# Side-chain requirements at an antibody interface with a DUF1652 protein

An arginine projecting from a helix distinguished this site on the DUF1652 domain-containing protein of the Pseudomonas syringae group, meeting both a loop and the framework of the starting antibody Fv.

Target sequence: MFSKPDIQRVLETAFLPSKCECVVALDETFSVKLLHPESGDIQLYVKGLSLSEVESSRSIARLVLSLREQRDLMGLMDLSMRRLA

Starting Fv: VH: DVQLQESGPSLVKPSQTLSLTCSVTGDTSKVPYPSWIRKFPGNRLEYMGYVTYEGSTYYNPSLKSRISITRDTSKNQYYLDLNSVTTEDTATYYCANSSLGYWGQGTLVTVSA VL: DIVLTQSPATLSVTPGNSVSLSCRASQSIYGFLHWYQQKSHESPRLLIKAADGLESGIPSRFSGSGSGTDFTLSINSVETEDFGMYFCQQSLSLPWTFGGGTKLEIK

The predicted pose of the binder on its target:
Amino acid sequence: MFSKPDIQRVLETAFLPSKCECVVALDETFSVKLLHPESGDIQLYVKGLSLSEVESSRSIARLVLSLREQRDLMGLMDLSMRRLA
Amino acid sequence: DVQLQESGPSLVKPSQTLSLTCSVTGDTSKVPYPSWIRKFPGNRLEYMGYVTYEGSTYYNPSLKSRISITRDTSKNQYYLDLNSVTTEDTATYYCANSSLGYWGQGTLVTVSA
Amino acid sequence: DIVLTQSPATLSVTPGNSVSLSCRASQSIYGFLHWYQQKSHESPRLLIKAADGLESGIPSRFSGSGSGTDFTLSINSVETEDFGMYFCQQSLSLPWTFGGGTKLEIK
Repeated sequence: MFSKPDIQRVLETAFLPSKCECVVALDETFSVKLLHPESGDIQLYVKGLSLSEVESSRSIARLVLSLREQRDLMGLMDLSMRRLA
Repeated sequence: DVQLQESGPSLVKPSQTLSLTCSVTGDTSKVPYPSWIRKFPGNRLEYMGYVTYEGSTYYNPSLKSRISITRDTSKNQYYLDLNSVTTEDTATYYCANSSLGYWGQGTLVTVSA
Repeated sequence: DIVLTQSPATLSVTPGNSVSLSCRASQSIYGFLHWYQQKSHESPRLLIKAADGLESGIPSRFSGSGSGTDFTLSINSVETEDFGMYFCQQSLSLPWTFGGGTKLEIK
């Protein structure tokens, strides 16, 4: 089981070059906000993640892989929508 | 169903620029952007970098300022330029999706006088 | 850069026997370790993601284990189609890096 500071350190490292704001709430949930490193635009924001889902080195890796995929897809979808304007 | 395909010249002379294209066809949502990887003779793999759909880049510091990755989103094509090549840049070049789960078939580029 | 050291460089095995391939990281990469197979004239094929996650379509005789710095790919009852190169890859921090590979060959 990872400590709360360990989880934050992994998340802040694993999304570079995106900036990661990880906030652990009192109710044992946490949020992940990924920001573009230059513009500060939100690339992905997920709330209500349970600390029980990141109990091991492998479960943290699986979560990060999923969030990376979501961030990448949102970037593709967002640019496609902007072109319609 | 998604396909990635590398293309470009197979022979490049020293000091020239190596230029390759990665074309993404089929379900492009599975490849929001590709990464470039190369495999040297002797089975050493090196991650090279990427450009995202919105234009953000990452380049492996080992390639310093020799590498440039660009894209044309209207064609779903991504371009690798490697400047000032030497025989040590001889390798099979691959593009793969960002998670490295889907790979193109690779293209061998030989750098020789 | 995070260095991944694979051992042994070559592993000779009789089909039907089981083998284990080692990957050791120069620093903790938690569970951010992935395994690939590459046969002659083919592109790398993802086998295991996040240390122990078997990819869809990969036979269940393949399994991964480990965390931190020491990781193992196990092949239970090796079949003739399993011979080829095996690479580990870390995705904790850029640049992603690969191990030097283990060649699995028929004994």

All structures were predicted, and each mutation's effect was computed by comparing modelled interfaces, not measured. Antibody residues are marked HC (heavy chain) or LC (light chain) and numbered sequentially along each chain; unmarked residues belong to the target. Each mutant was made from the best design so far, the incumbent.

## 1. LC leucine 92 to arginine

LC Leu92, in CDR-L3, grazed Thr13, Ala14 and Arg68. Engineered into the incumbent, its mutation to arginine was predicted to loosen binding greatly. No reliable pose emerged, possibly because a long cationic side chain was unwelcome beside Arg68.

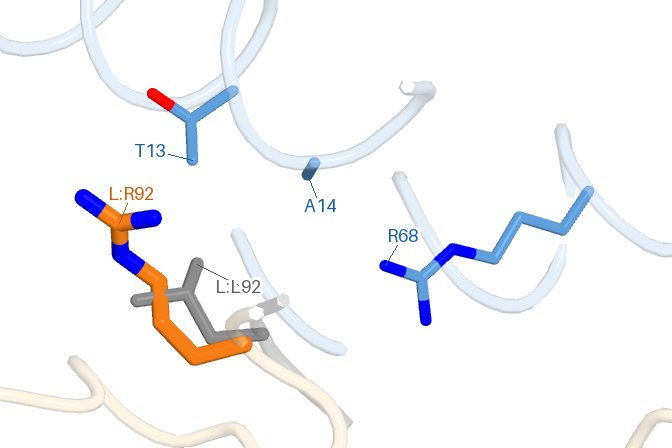
LC leucine 92 (gray) to arginine (orange), laid onto the earlier pose, with target Thr13, Ala14 and Arg68 in blue. Here and below, any dashes link polar atoms that lie close in one sampled model; a bond that most other predictions lack is treated as absent in the text.

## 2. HC glutamate 54 to serine

HC Glu54, in CDR-H2, rested against Leu79. With the incumbent as the baseline, serine raised predicted affinity and was carried forward. It made no persistent target contact, so the benefit may have come from removing a bulky, charged group from a hydrophobic surface.

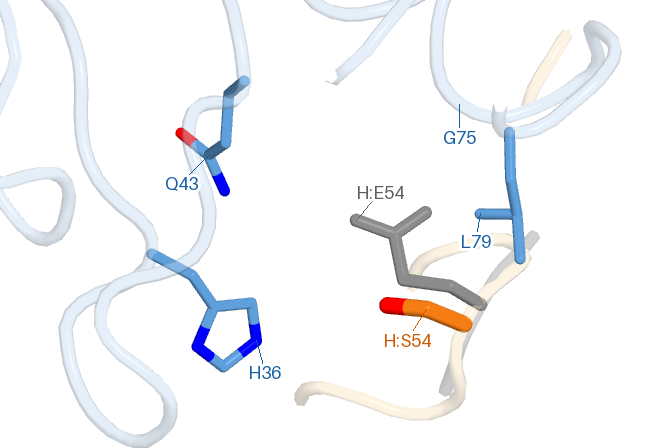
HC glutamate 54 to serine, with target His36, Gln43, Gly75 and Leu79.

## 3. LC histidine 34 to tyrosine

LC His34, in CDR-L1, lay against Leu65. Modelled binding deteriorated after its mutation to tyrosine, and histidine stayed. The tyrosine only brushed Leu65. Although packing was gained elsewhere, hydrogen bonds from LC Tyr30 to Arg9 and LC Ser91 to Arg68 were lost, suggesting that the larger ring disturbed its surroundings.

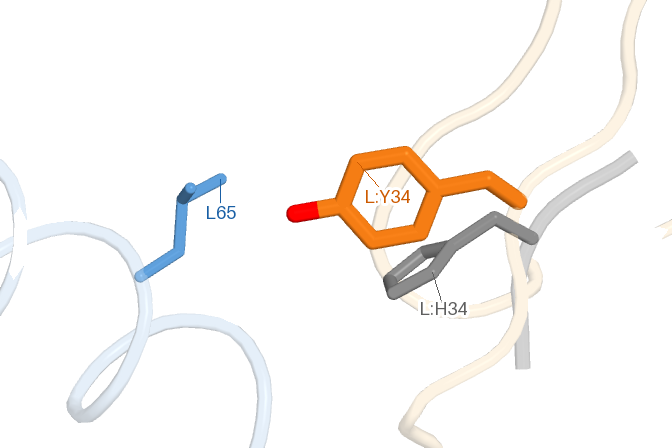
LC histidine 34 to tyrosine, with target Leu65.

## 4. LC glycine 31 to serine and phenylalanine 32 to histidine

In CDR-L1, LC Gly31 shared a backbone hydrogen bond with Ser57, while LC Phe32 nestled among Val10, Ala14, Ala61 and Val64. Following their mutation to serine and histidine, the complex was predicted to be far less stable, with no dependable pose. A polar ring may have suited this hydrophobic patch poorly, but neither mutation was isolated.

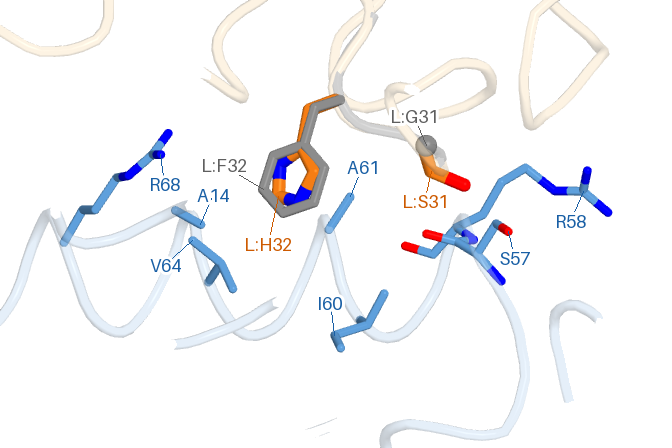
LC glycine 31 to serine and phenylalanine 32 to histidine, laid onto the earlier pose, with target Ala14, Ser57, Ala61 and Val64.

## 5. HC proline 32 to glycine

HC Pro32, in CDR-H1, contacted Asp72 and Leu76. The glycine mutant was expected to bind far less strongly and could not be placed with confidence. Glycine probably sacrificed both the ring's packing surface and its restraint on the loop.

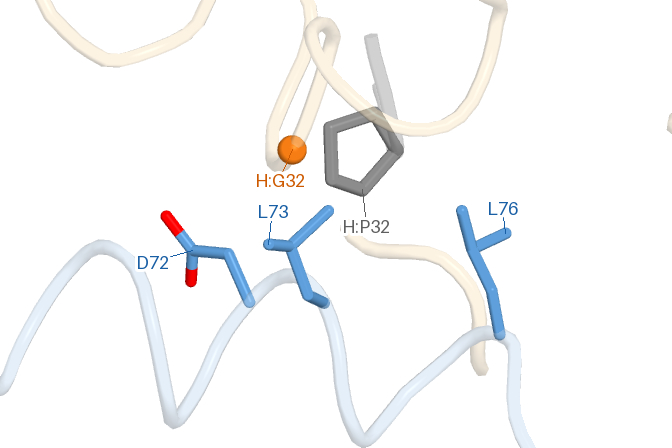
HC proline 32 to glycine, laid onto the earlier pose, with target Asp72, Leu73 and Leu76.

## 6. LC glycine 31 to proline

LC Gly31, the backbone partner of Ser57, was here mutated alone. Introduced into the incumbent, proline sharply loosened predicted binding and left the pose uncertain. Proline lacks an amide hydrogen and restricts backbone angles, either of which could have disrupted that pairing.

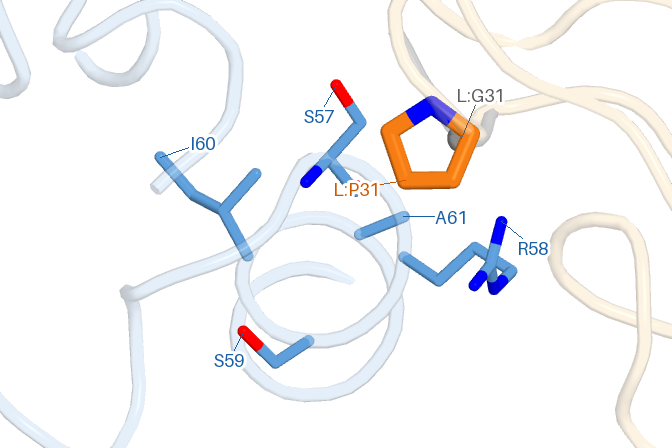
LC glycine 31 to proline, laid onto the earlier pose, with target Ser57 through Ala61.

## 7. HC tyrosine 33 to threonine

HC Tyr33, in CDR-H1, leaned on Asp72 and hydrogen-bonded to it. Relative to the incumbent, threonine raised computed affinity and was adopted. It scarcely reached Asp72, while LC Phe32 gained contact with Ile60 and LC Tyr30 lost its bond to Arg9. The smaller residue perhaps let the Fv settle more favorably.

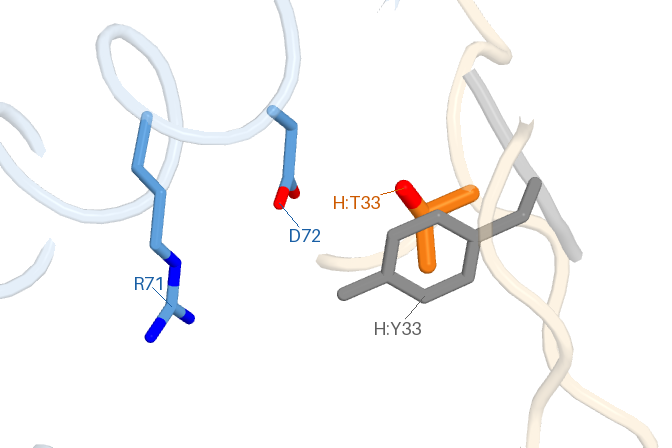
HC tyrosine 33 to threonine, with target Arg71 and Asp72.

## 8. HC serine 54 to isoleucine

HC Ser54 now lightly touched Leu79. Predicted binding deteriorated after mutation to isoleucine, so serine remained. Isoleucine merely skimmed His36. Together with the glutamate result, this suggested that a small side chain suited the position better than a larger one, charged or hydrophobic.

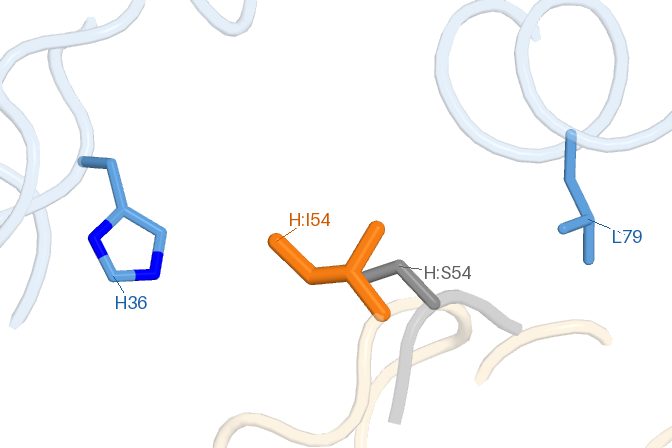
HC serine 54 to isoleucine, with target His36 and Leu79.

## 9. LC serine 93 to alanine

LC Ser93, in CDR-L3, made glancing contact with Thr13. Following mutation to alanine, the modelled complex was about equally stable, and the incumbent stood. Alanine kept the same marginal contact, implying that the hydroxyl contributed little.

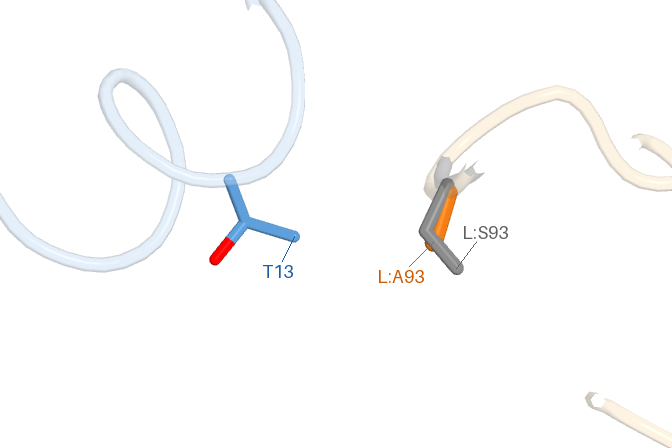
LC serine 93 to alanine, with target Thr13.

## 10. HC threonine 28 to isoleucine

HC Thr28, in CDR-H1, had no consistent contact with the target. The isoleucine mutant was predicted to bind about as strongly and was not retained. It just reached Leu76, apparently too peripherally to matter.

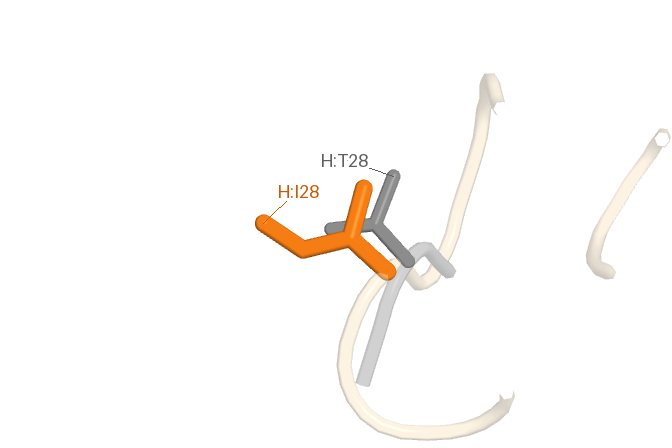
HC threonine 28 to isoleucine, with no target residue near enough to draw.

## 11. LC tyrosine 30 to valine and leucine 94 to phenylalanine

LC Tyr30, in CDR-L1, covered Phe2, Val10 and Ser57, and LC Leu94, in CDR-L3, grazed Leu16 and Pro17. Engineered in together, valine and phenylalanine loosened predicted binding and were discarded.

LC Val30 no longer reached Phe2, and LC Phe94 found no lasting partner. The backbone bond to Ser57 and some packing against Arg58 and Ile60 also disappeared. These losses seemingly outweighed new HC hydrogen bonds to Arg71 and contact between LC Trp96 and Arg68, though neither mutation could be blamed individually.

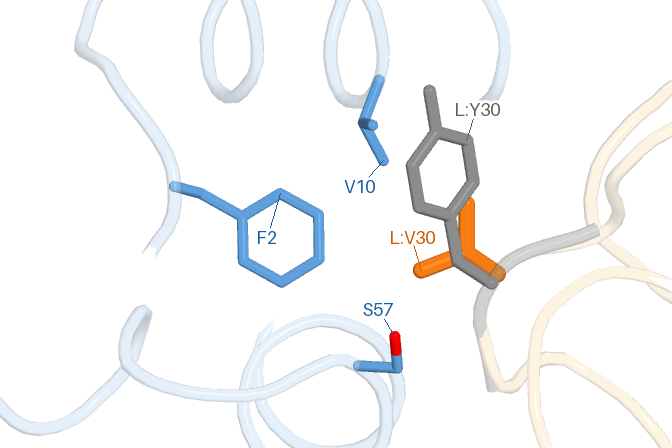
LC tyrosine 30 to valine, with target Phe2, Val10 and Ser57.

## 12. HC proline 32 to isoleucine and LC phenylalanine 32 to tryptophan

HC Pro32 met Asp72 and Leu76, while LC Phe32 sat among Val10, Ala14, Ile60, Ala61 and Val64. Against the incumbent, isoleucine and tryptophan together greatly lowered predicted affinity, yielding no trustworthy pose. Lost loop rigidity, an oversized ring or both might have been responsible.

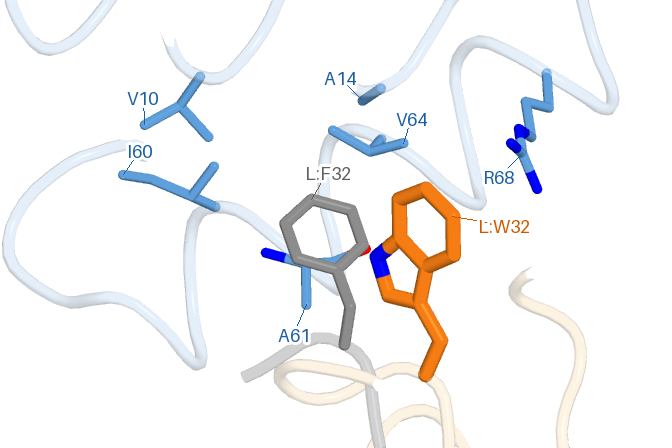
LC phenylalanine 32 to tryptophan, with target Val10, Ala14, Ile60, Ala61 and Val64.

## 13. HC tyrosine 53 to threonine

HC Tyr53, in CDR-H2, spanned Leu76 and Leu79. Computed binding deteriorated after mutation to threonine, leaving the incumbent in place. Threonine contacted Gly75 and Leu76, and framework HC Thr73 met Leu79, probably an incomplete substitute for the aromatic ring's coverage.

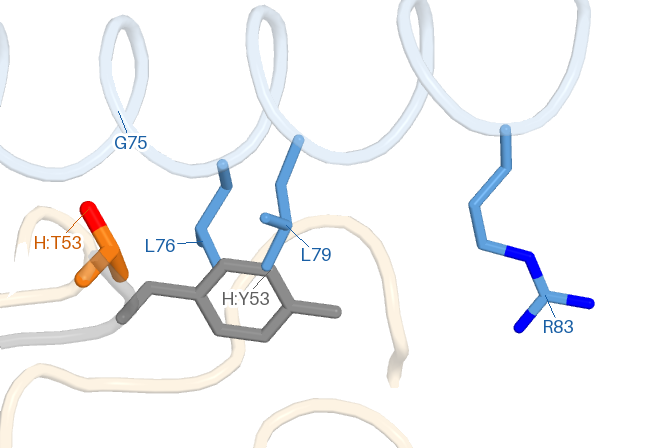
HC tyrosine 53 to threonine, with target Gly75, Leu76, Leu79 and Arg83.

## 14. HC tyrosine 53 to threonine and LC alanine 51 to aspartate

The same mutation beside Leu76 and Leu79 was combined with aspartate in place of LC Ala51, which abutted Arg58 from CDR-L2. Following both mutations, the complex was predicted to be more stable, and this mutant became the incumbent.

LC Asp51 kept the packing against Arg58 and added a salt bridge, while HC Thr53 now also hydrogen-bonded to the Gly75 backbone. Because threonine alone had been unfavorable, the gain was attributable to adding aspartate in this background, most likely through charge complementarity.

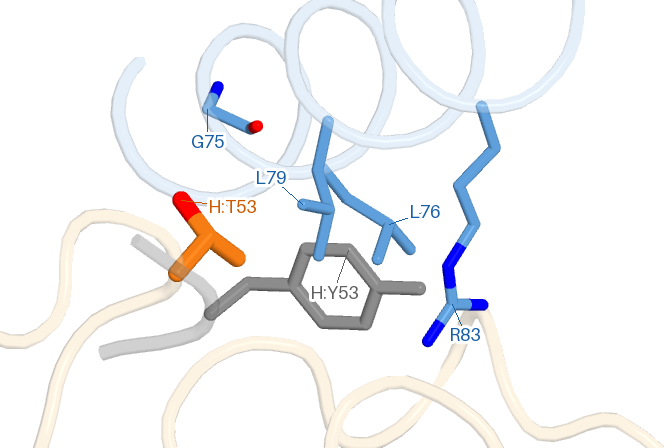
HC tyrosine 53 to threonine in the double mutant, with target Gly75, Leu76, Leu79 and Arg83.

## 15. HC serine 98 to aspartate

HC Ser98, in CDR-H3, hydrogen-bonded to Asp72. The aspartate mutant was expected to bind less strongly and was set aside. Its carboxylate lay close to that of Asp72, making repulsion the likely cause. HC Thr33 gained a hydrogen bond to Asp72, but LC Leu92 lost its packing against Ala14.

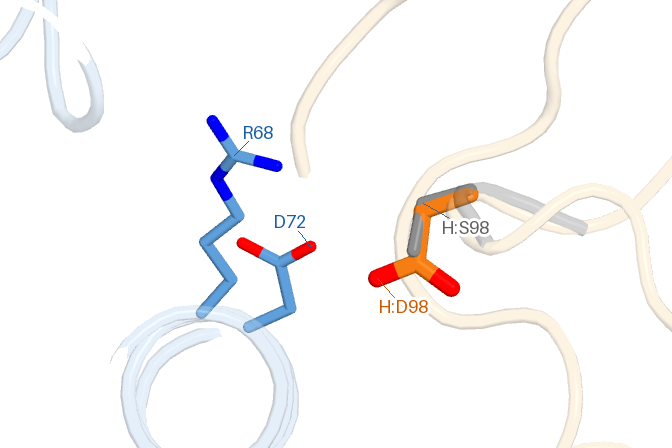
HC serine 98 to aspartate, with target Arg68 and Asp72.

## 16. LC aspartate 52 to asparagine

LC Asp52, in CDR-L2, lay against Arg58 and formed salt bridges with it and Arg62. Engineered into the incumbent, asparagine severely loosened predicted binding. The Fv moved, and LC Asn52 instead paired backbone to backbone with Tyr45. Since aspartate and asparagine are similar in size, the negative charge had probably anchored the original pose.

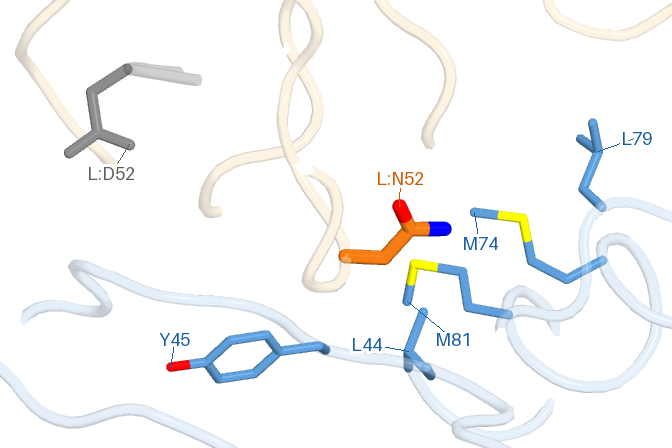
LC aspartate 52 to asparagine, with the old binder laid onto the new pose, beside target Leu44, Tyr45, Met74, Leu79 and Met81.

## 17. HC serine 98 to arginine and LC leucine 92 to tryptophan

HC Ser98 bonded to Asp72, and LC Leu92 now rested on Thr13 and Ala14. With the incumbent as the baseline, arginine and tryptophan together lowered computed affinity steeply.

HC Arg98 formed a salt bridge with Asp72 but approached the like-charged Arg71, while LC Trp92 additionally reached Val10. The pose changed, detaching LC Tyr30 and LC Gly31 from Ser57. Repulsion or crowding may have contributed, but the mutations' effects were inseparable.

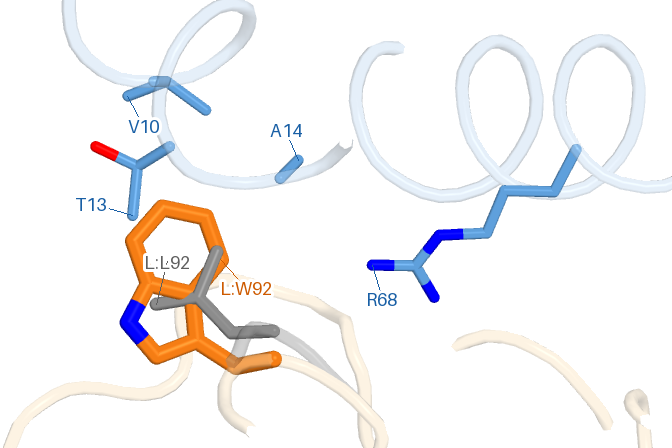
LC leucine 92 to tryptophan, with target Val10, Thr13, Ala14 and Arg68.

## The resulting design and the target's preferences

Mutant 14 was the best overall, with a confidently modelled interface and far better predicted binding than the start. It carried HC tyrosine 33 to threonine, HC tyrosine 53 to threonine, HC glutamate 54 to serine and LC alanine 51 to aspartate.

Final Fv: VH: DVQLQESGPSLVKPSQTLSLTCSVTGDTSKVPTPSWIRKFPGNRLEYMGYVTTSGSTYYNPSLKSRISITRDTSKNQYYLDLNSVTTEDTATYYCANSSLGYWGQGTLVTVSA VL: DIVLTQSPATLSVTPGNSVSLSCRASQSIYGFLHWYQQKSHESPRLLIKADDGLESGIPSRFSGSGSGTDFTLSINSVETEDFGMYFCQQSLSLPWTFGGGTKLEIK

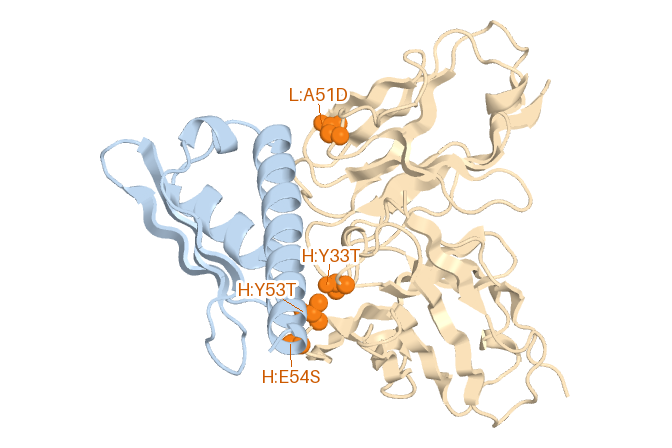
The final complex, with the target pale blue, the binder pale orange and side chains differing from the start as orange spheres.

On the light chain, the predictions favored aspartates at LC 51 and 52 facing the basic patch of Arg58 and Arg62, glycine at LC 31 against the Ser57 backbone, and histidine over tyrosine at LC 34. LC Tyr30, LC Phe32 and LC Leu92 covered the largely hydrophobic surface around Val10 and Ala14, although the aromatic residues were only mutated alongside others.

On the heavy chain, they favored proline at HC 32 against Asp72 and Leu76, neutral serine at HC 98 beside Asp72, and small polar residues at HC 33 and 54. Threonine at HC 53 was favored only in the company of LC Asp51. The predictions argued against placing like charges near Arg68 or Asp72, neutralizing LC Asp52, or changing the backbone freedom of LC Gly31 and HC Pro32.